A lysine on a target helix, lying between two of the binder's aspartates, marks this site. The target is an integrase arm-type DNA-binding domain-containing protein from Gammaproteobacteria, and the design is a helical minibinder of 87 residues.

Target sequence: MPRITRPLSPTEIKAAKPKEKEYTLCDGAGLELVIKPNGSKLWRLRYYRPLTKQRNMISFGSWPEMSLAEAREKRSEAKSLLLQSIDPQHVPAWNEEVQKPAQRKALRVFCCP

Starting binder: SMRLRIGVKLLDVLDDPMDLAEAYGESEKVVGDAFELTFADRLDEAFRVAIRWIRRMMRKYRNDPEMSRNLRRSLRDALYWYRKLRQ

Co-folded model of the target and the binder:
Amino acid sequence: MPRITRPLSPTEIKAAKPKEKEYTLCDGAGLELVIKPNGSKLWRLRYYRPLTKQRNMISFGSWPEMSLAEAREKRSEAKSLLLQSIDPQHVPAWNEEVQKPAQRKALRVFCCP
Amino acid sequence: SMRLRIGVKLLDVLDDPMDLAEAYGESEKVVGDAFELTFADRLDEAFRVAIRWIRRMMRKYRNDPEMSRNLRRSLRDALYWYRKLRQ
């Protein structure tokens, strides 16, 4: 079956039951929800790497802690980073660097596009 | 910015056709060219390549109701954001 599907609804996500093996629900444009056998529901994004022909995948949260609307916003943020030549897997899920004032000793990284 | 948002939407539009190309063994060069153009900020060219490809797939899969519905949605979105780009 092709992967082109209609967008998910919160009702579908709520009703999704765990199965013997993990499976995915697809929202389109690379956003997936993985239903684990233990009942966990995890957000993933498949994306196309800049300058390569390879697809990559990042995980960035769980339902219901991250809603469908929030997951879609994360998808857009990741793609905005890709257009700025930044691979989302190299950016922390939340930025704690502002919260780490004492760790300036050796790890200054120049992030210039 | 509006240009960056349009680029994000173009990436969204391209993801579904790329999945189609992989699943059905279609030539992925055209869709890959559209991705490369998008990353190079050549959005007008990328949209033209994407729209042409989507229309070709719509003709090829015209007898598949689910595929046709999904491709029509992709075309509608592509045309909407292409119009935004050209304003």

Plausible as they may seem, all structures and binding effects here are computed, not measured. Each mutant is made from the running best and compared with it.

## Mutant 1: D12Y and T38Y

On binder helix 1, D12 touches target A29 and forms a salt bridge with that lysine, K79. On helix 2, T38 grazes target L83. Is D12Y with T38Y an upgrade or a downgrade?

A large predicted downgrade. The binder finds no reliable placement. Losing the salt bridge or crowding in tyrosines could be responsible, but the swaps cannot be separated.

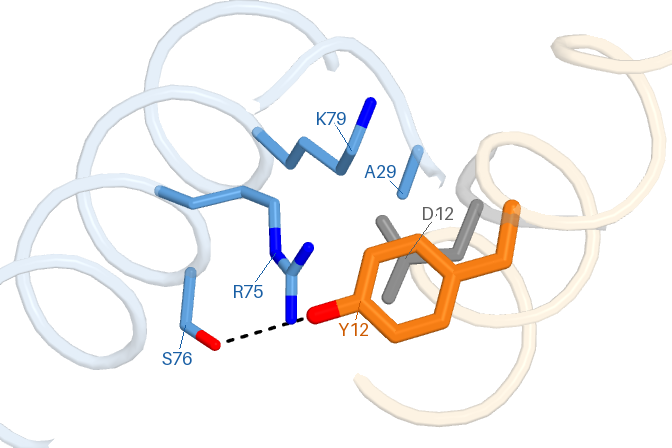
D12Y, with the old side chain gray, the new one orange, and target A29, R75, S76 and K79 blue. Throughout, dashed lines are the polar contacts of just the one model drawn; some don't hold up in repeat predictions, and the text doesn't count them.

## Mutant 2: T38A

Binder T38, at the fringe of target L83, now changes alone. Does T38A help, hurt or make no difference?

It helps predicted binding and becomes the running best. A38 still only grazes L83, while binder D16 and N70 lose contacts with target I4. The contacts do not explain the gain; alanine's preference for helices might.

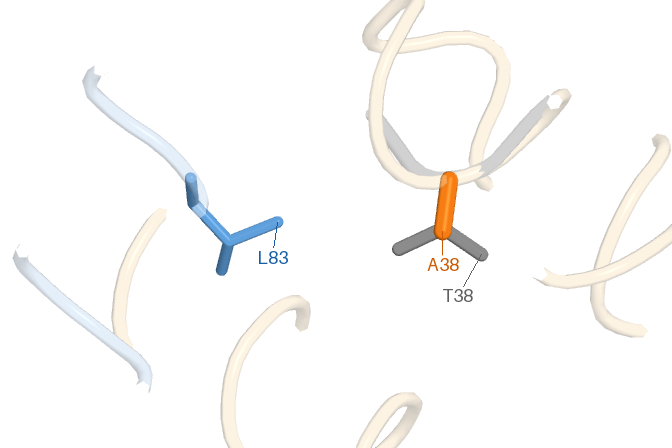
T38A beside target L83.

## Mutant 3: M57N

M57, on binder helix 3, has no lasting contact with the target. What happens to binding with M57N?

Predicted binding stays about level, and the swap is not kept. N57 also stays clear of the target, which probably explains the indifference, though binder A23 picks up target P2.

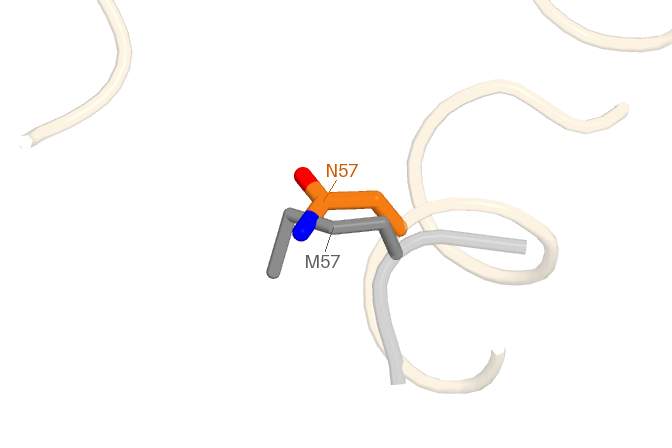
M57N, with no target residue near enough to draw.

## Mutant 4: A38G

Binder A38 only brushes target L83. Is binding enhanced by A38G?

No, it is predicted to be greatly diminished, and no dependable complex emerges. Glycine's flexibility may loosen helix 2, which would fit alanine also outperforming threonine here.

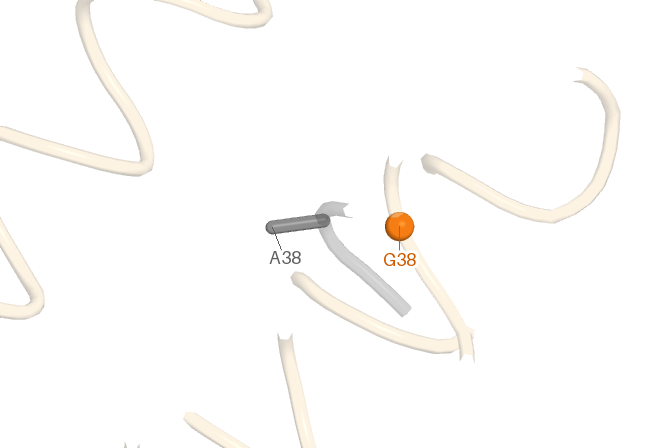
A38G, with no target residue in drawing range.

## Mutant 5: V8L and D15E

On binder helix 1, V8 nestles against target S76, K79 and S80, while D15 touches A29 and pairs with K79. Does V8L with D15E improve recognition of the target?

No, predicted recognition worsens sharply. L8 trades S76 for target L83, and E15 pairs with target R55 instead of K79. Binder L4 loses L83, and D16 gains target I4 but loses its hydrogen bond to the A29 backbone. Longer side chains may displace helix 1 despite their similar chemistry, though neither swap is isolated.

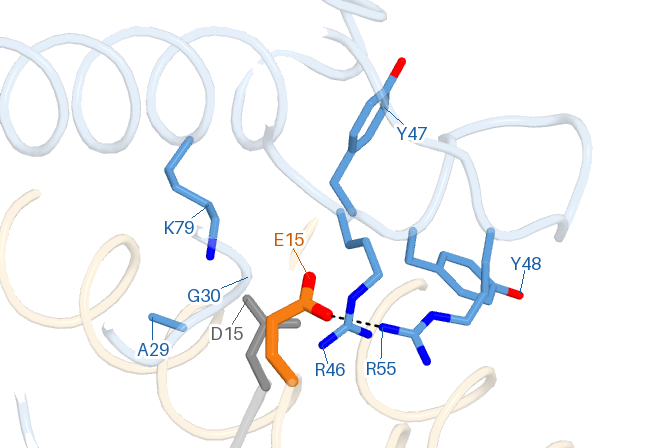
D15E among target residues including A29, R55 and K79.

## Mutant 6: M18R and E36A

M18 on binder helix 1 rests against target Y48, and E36 on helix 2 against target K53. Is M18R with E36A likely to improve, impair or maintain binding?

The prediction is that it impairs binding. R18 still meets Y48 but brings positive charge near target R46, while A36 loses K53. Repulsion, the lost contact or both could account for this.

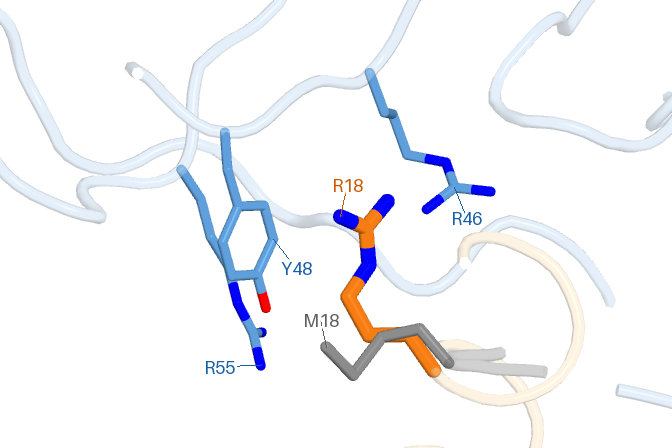
M18R with target R46, Y48 and R55.

## Mutant 7: V8R and A23T

Binder V8 sits against target S76, K79 and S80; A23, further along helix 1, touches target R3 in the running best. Is V8R with A23T an upgrade or a downgrade?

A steep downgrade, as modelled. Yet R8 hydrogen-bonds to S76 and S80 and reaches L83, T23 meets target P2, and binder E22 gains a salt bridge with target R46. These added contacts do not explain the loss. Arginine may be too bulky here, but A23T could also contribute.

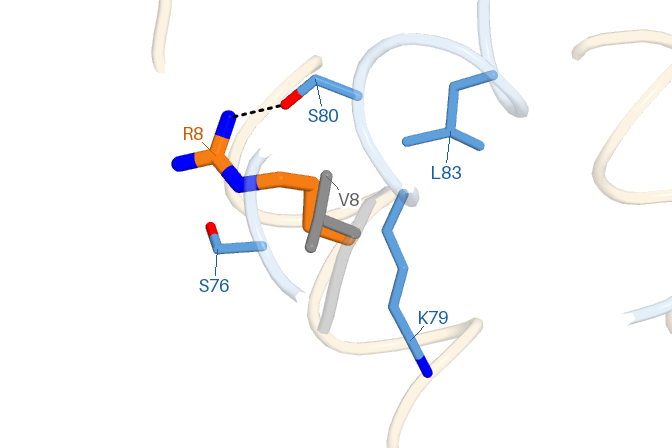
V8R against target S76, K79, S80 and L83.

## Mutant 8: N70D and R73N

On binder helix 4, N70 hydrogen-bonds to the backbone of target T5, a residue that R73 skims. Does N70D with R73N help, hurt or come out neutral?

It comes out about neutral in the prediction and is not carried forward. D70 touches and hydrogen-bonds to T5, while N73 makes no lasting contact. This edge seems tolerant, unless the swaps offset each other.

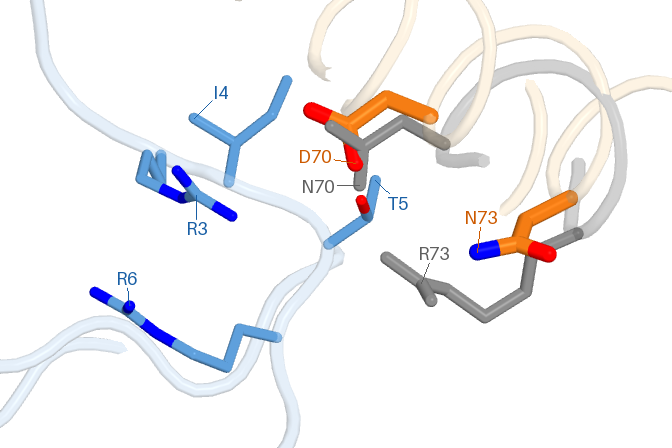
N70D and R73N near target R3, I4, T5 and R6.

## Mutant 9: F39E

F39, on binder helix 2, lies against target Y48, P50 and L82. What happens to binding with F39E?

Predicted binding falls a long way. E39 instead forms a salt bridge with target K53 and a hydrogen bond with S85. Binder A23 and Y24 gain target P2, and E28 hydrogen-bonds to Y48. Apparently none of this replaces an aromatic ring covering a hydrophobic patch.

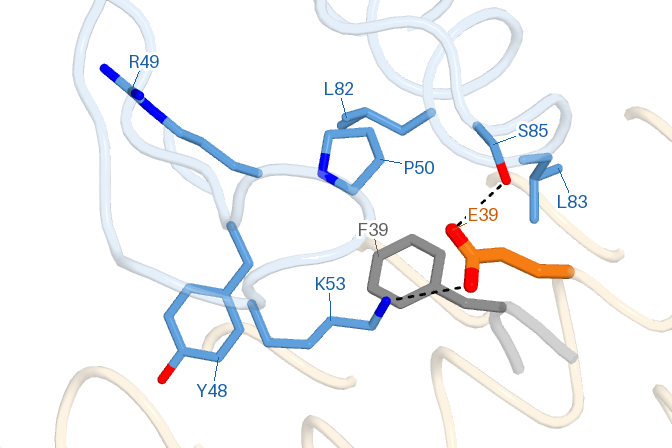
F39E among target residues including Y48, P50, K53, L82 and S85.

## Mutant 10: L11F

L11, on binder helix 1, leans on target K79 and L83. Is binding enhanced by L11F?

No, computed binding is much diminished, and the binder's position becomes uncertain. Phenylalanine is still hydrophobic, so its size or flat shape is the likely problem.

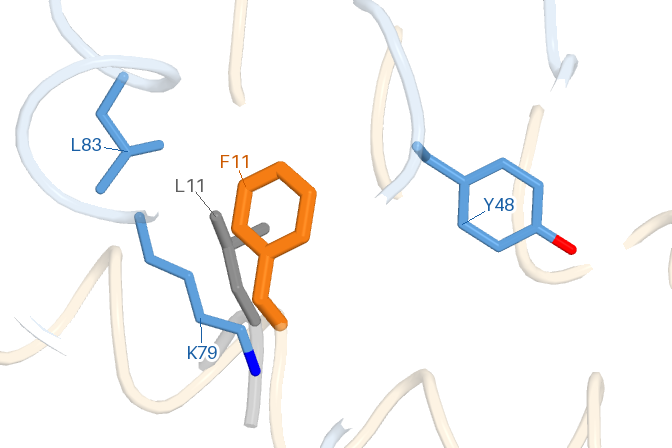
L11F laid onto the earlier design's pose, with target Y48, K79 and L83.

## Mutant 11: L11Q

The same binder leucine, against target K79 and L83, now becomes glutamine. Does L11Q confer better recognition?

No, predicted recognition is far worse, with no convincing docked arrangement. A polar amide probably suits neither L83 nor the hydrocarbon stem of K79.

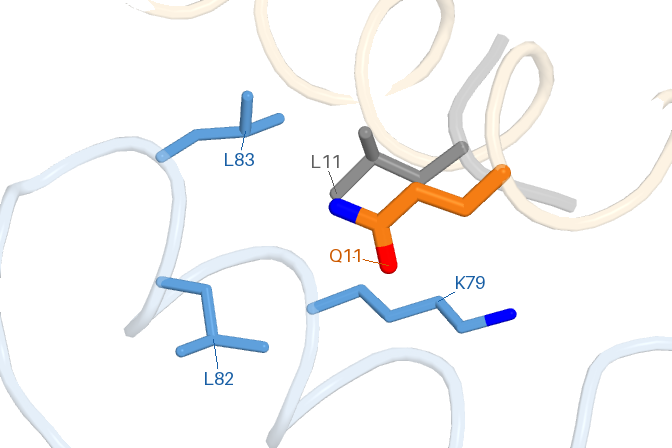
L11Q laid onto the earlier design's pose, with target K79, L82 and L83.

## Mutant 12: V8L and R73G

Binder V8 contacts target S76, K79 and S80, and binder R73 just reaches target T5. Should V8L with R73G improve, impair or maintain binding?

It is expected to impair binding severely, and the complex cannot be placed with confidence. V8L has now appeared in two poor mutants, which casts suspicion on it, but glycine could also weaken helix 4.

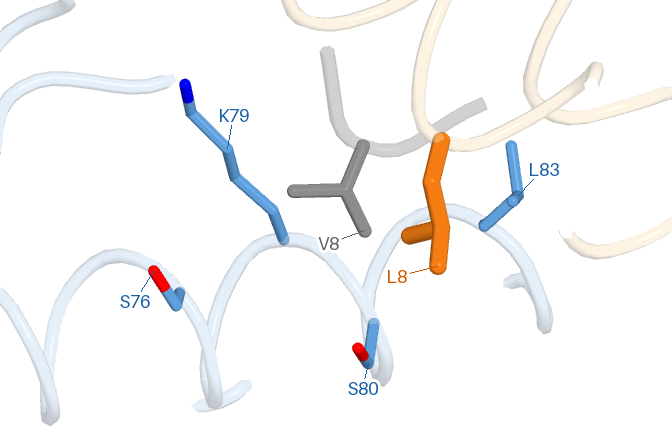
V8L with target S76, K79, S80 and L83.

## Mutant 13: L11E

Binder L11, lying on target K79 and L83, takes a negative charge. Is L11E an upgrade or a downgrade?

A major predicted downgrade, with no trustworthy placement despite the nearby lysine. Aromatic, polar and charged replacements all fare badly, suggesting that both leucine's shape and its hydrophobicity matter.

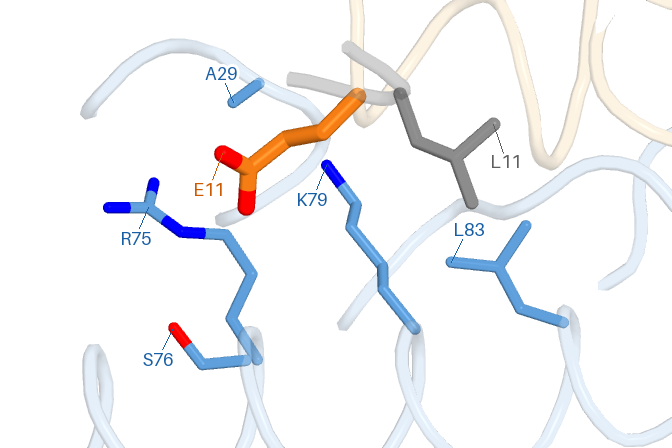
L11E laid onto the earlier design's pose, with target A29, R75, S76, K79 and L83.

## Mutant 14: G7A and P17I

In binder helix 1, G7 makes glancing contact with target L83, and P17 has no regular target partner. Does G7A with P17I help, hurt or change nothing?

It helps predicted binding, and both swaps join the running best. A7 settles against L83, while I17 stays off the target. Binder E22 gains a salt bridge with target R46, and E36 now touches and hydrogen-bonds to target Y48. The added methyl may fill a gap, and replacing glycine and proline may steady the helix, but neither swap can be credited alone.

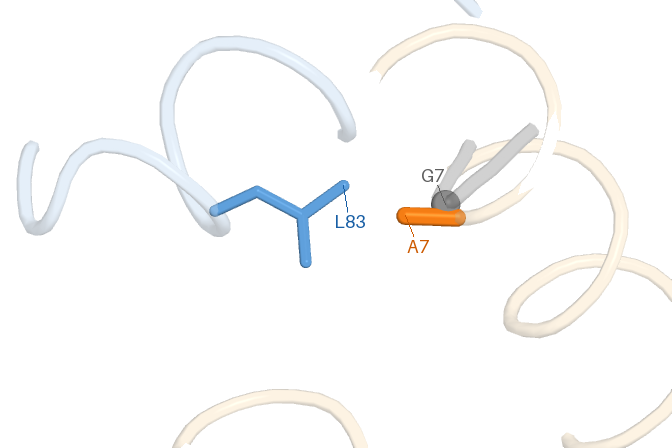
G7A next to target L83.

## Mutant 15: V8Y

Binder V8 still rests on target S76, K79 and S80. What happens to binding with V8Y alone?

Predicted binding decreases. Y8 hydrogen-bonds to S80 and trades S76 for target L83, which binder L4 and F39 both lose. A larger residue here seems to crowd its neighbours, consistent with the leucine and arginine mutants also faring poorly.

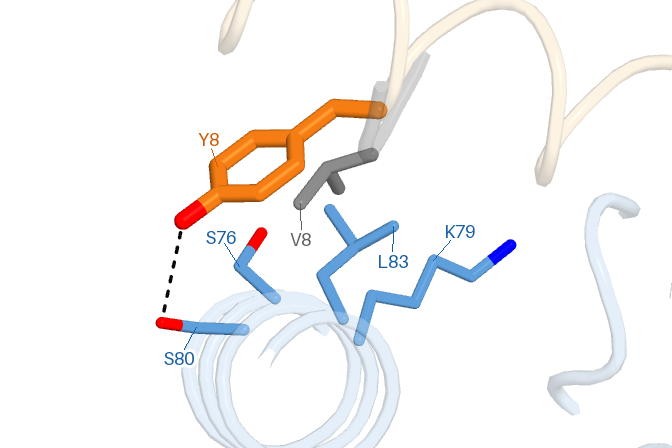
V8Y beside target S76, K79, S80 and L83.

## Mutant 16: D15W

Binder D15 touches target A29 and forms a salt bridge with K79. Is binding enhanced by D15W?

No, modelled binding is greatly diminished. W15 spreads over target A29, G30, L45, Y47, R75, K79 and L82 and hydrogen-bonds to the R46 backbone; binder M18 and E28 also gain contacts. But the salt bridge disappears, binder L4 loses L83, and V8 loses S76 and S80. As with the mutant carrying D15E, losing the K79 pairing and shifting helix 1 may outweigh the additions.

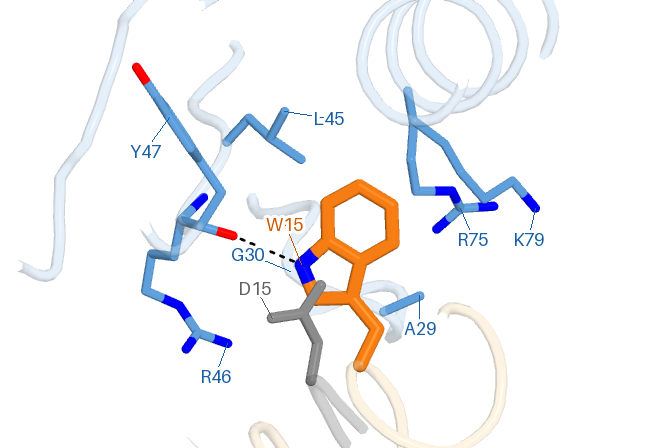
D15W among target A29, G30, L45, R46, Y47, R75 and K79.

## What the target wants

The overall best carries G7A, P17I and T38A. Its interface is confidently modelled, and it is predicted to be far better than the start.

Final binder: SMRLRIAVKLLDVLDDIMDLAEAYGESEKVVGDAFELAFADRLDEAFRVAIRWIRRMMRKYRNDPEMSRNLRRSLRDALYWYRKLRQ

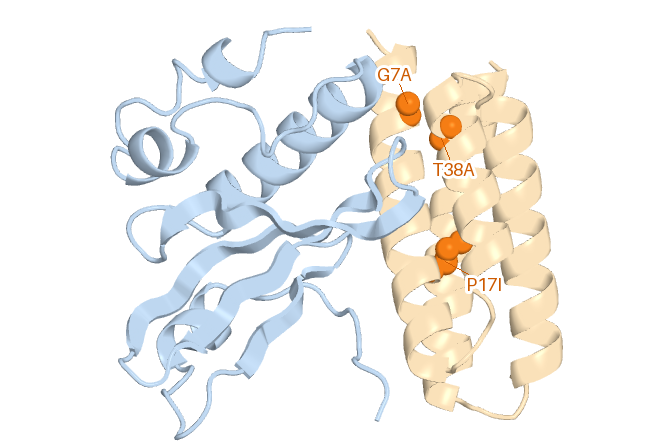
The final complex, with the target pale blue, the binder pale orange and the side chains that differ from the start as orange spheres.

The predictions favor an interface carried by binder helices 1 and 2. Against the target helix bearing K79 and L83, they favor compact V8 and aliphatic L11, supported by L4 and A7. Short acidic D12 and D15 pair with K79, and aromatic F39 covers target Y48, P50, L82 and L83. Binder M18, F35 and E36 also meet Y48, while D19 and E22 complement the basic patch at target R46 and R55, though none of these is tested alone.

At the margins, the predictions favor helix-friendly residues, most clearly alanine at binder position 38. They disfavor glycine there, extra bulk at 8 or 15, the replacements tried at 11, negative charge at 39 and possibly positive charge near target R46. Extra contacts do not by themselves make a better predicted binder.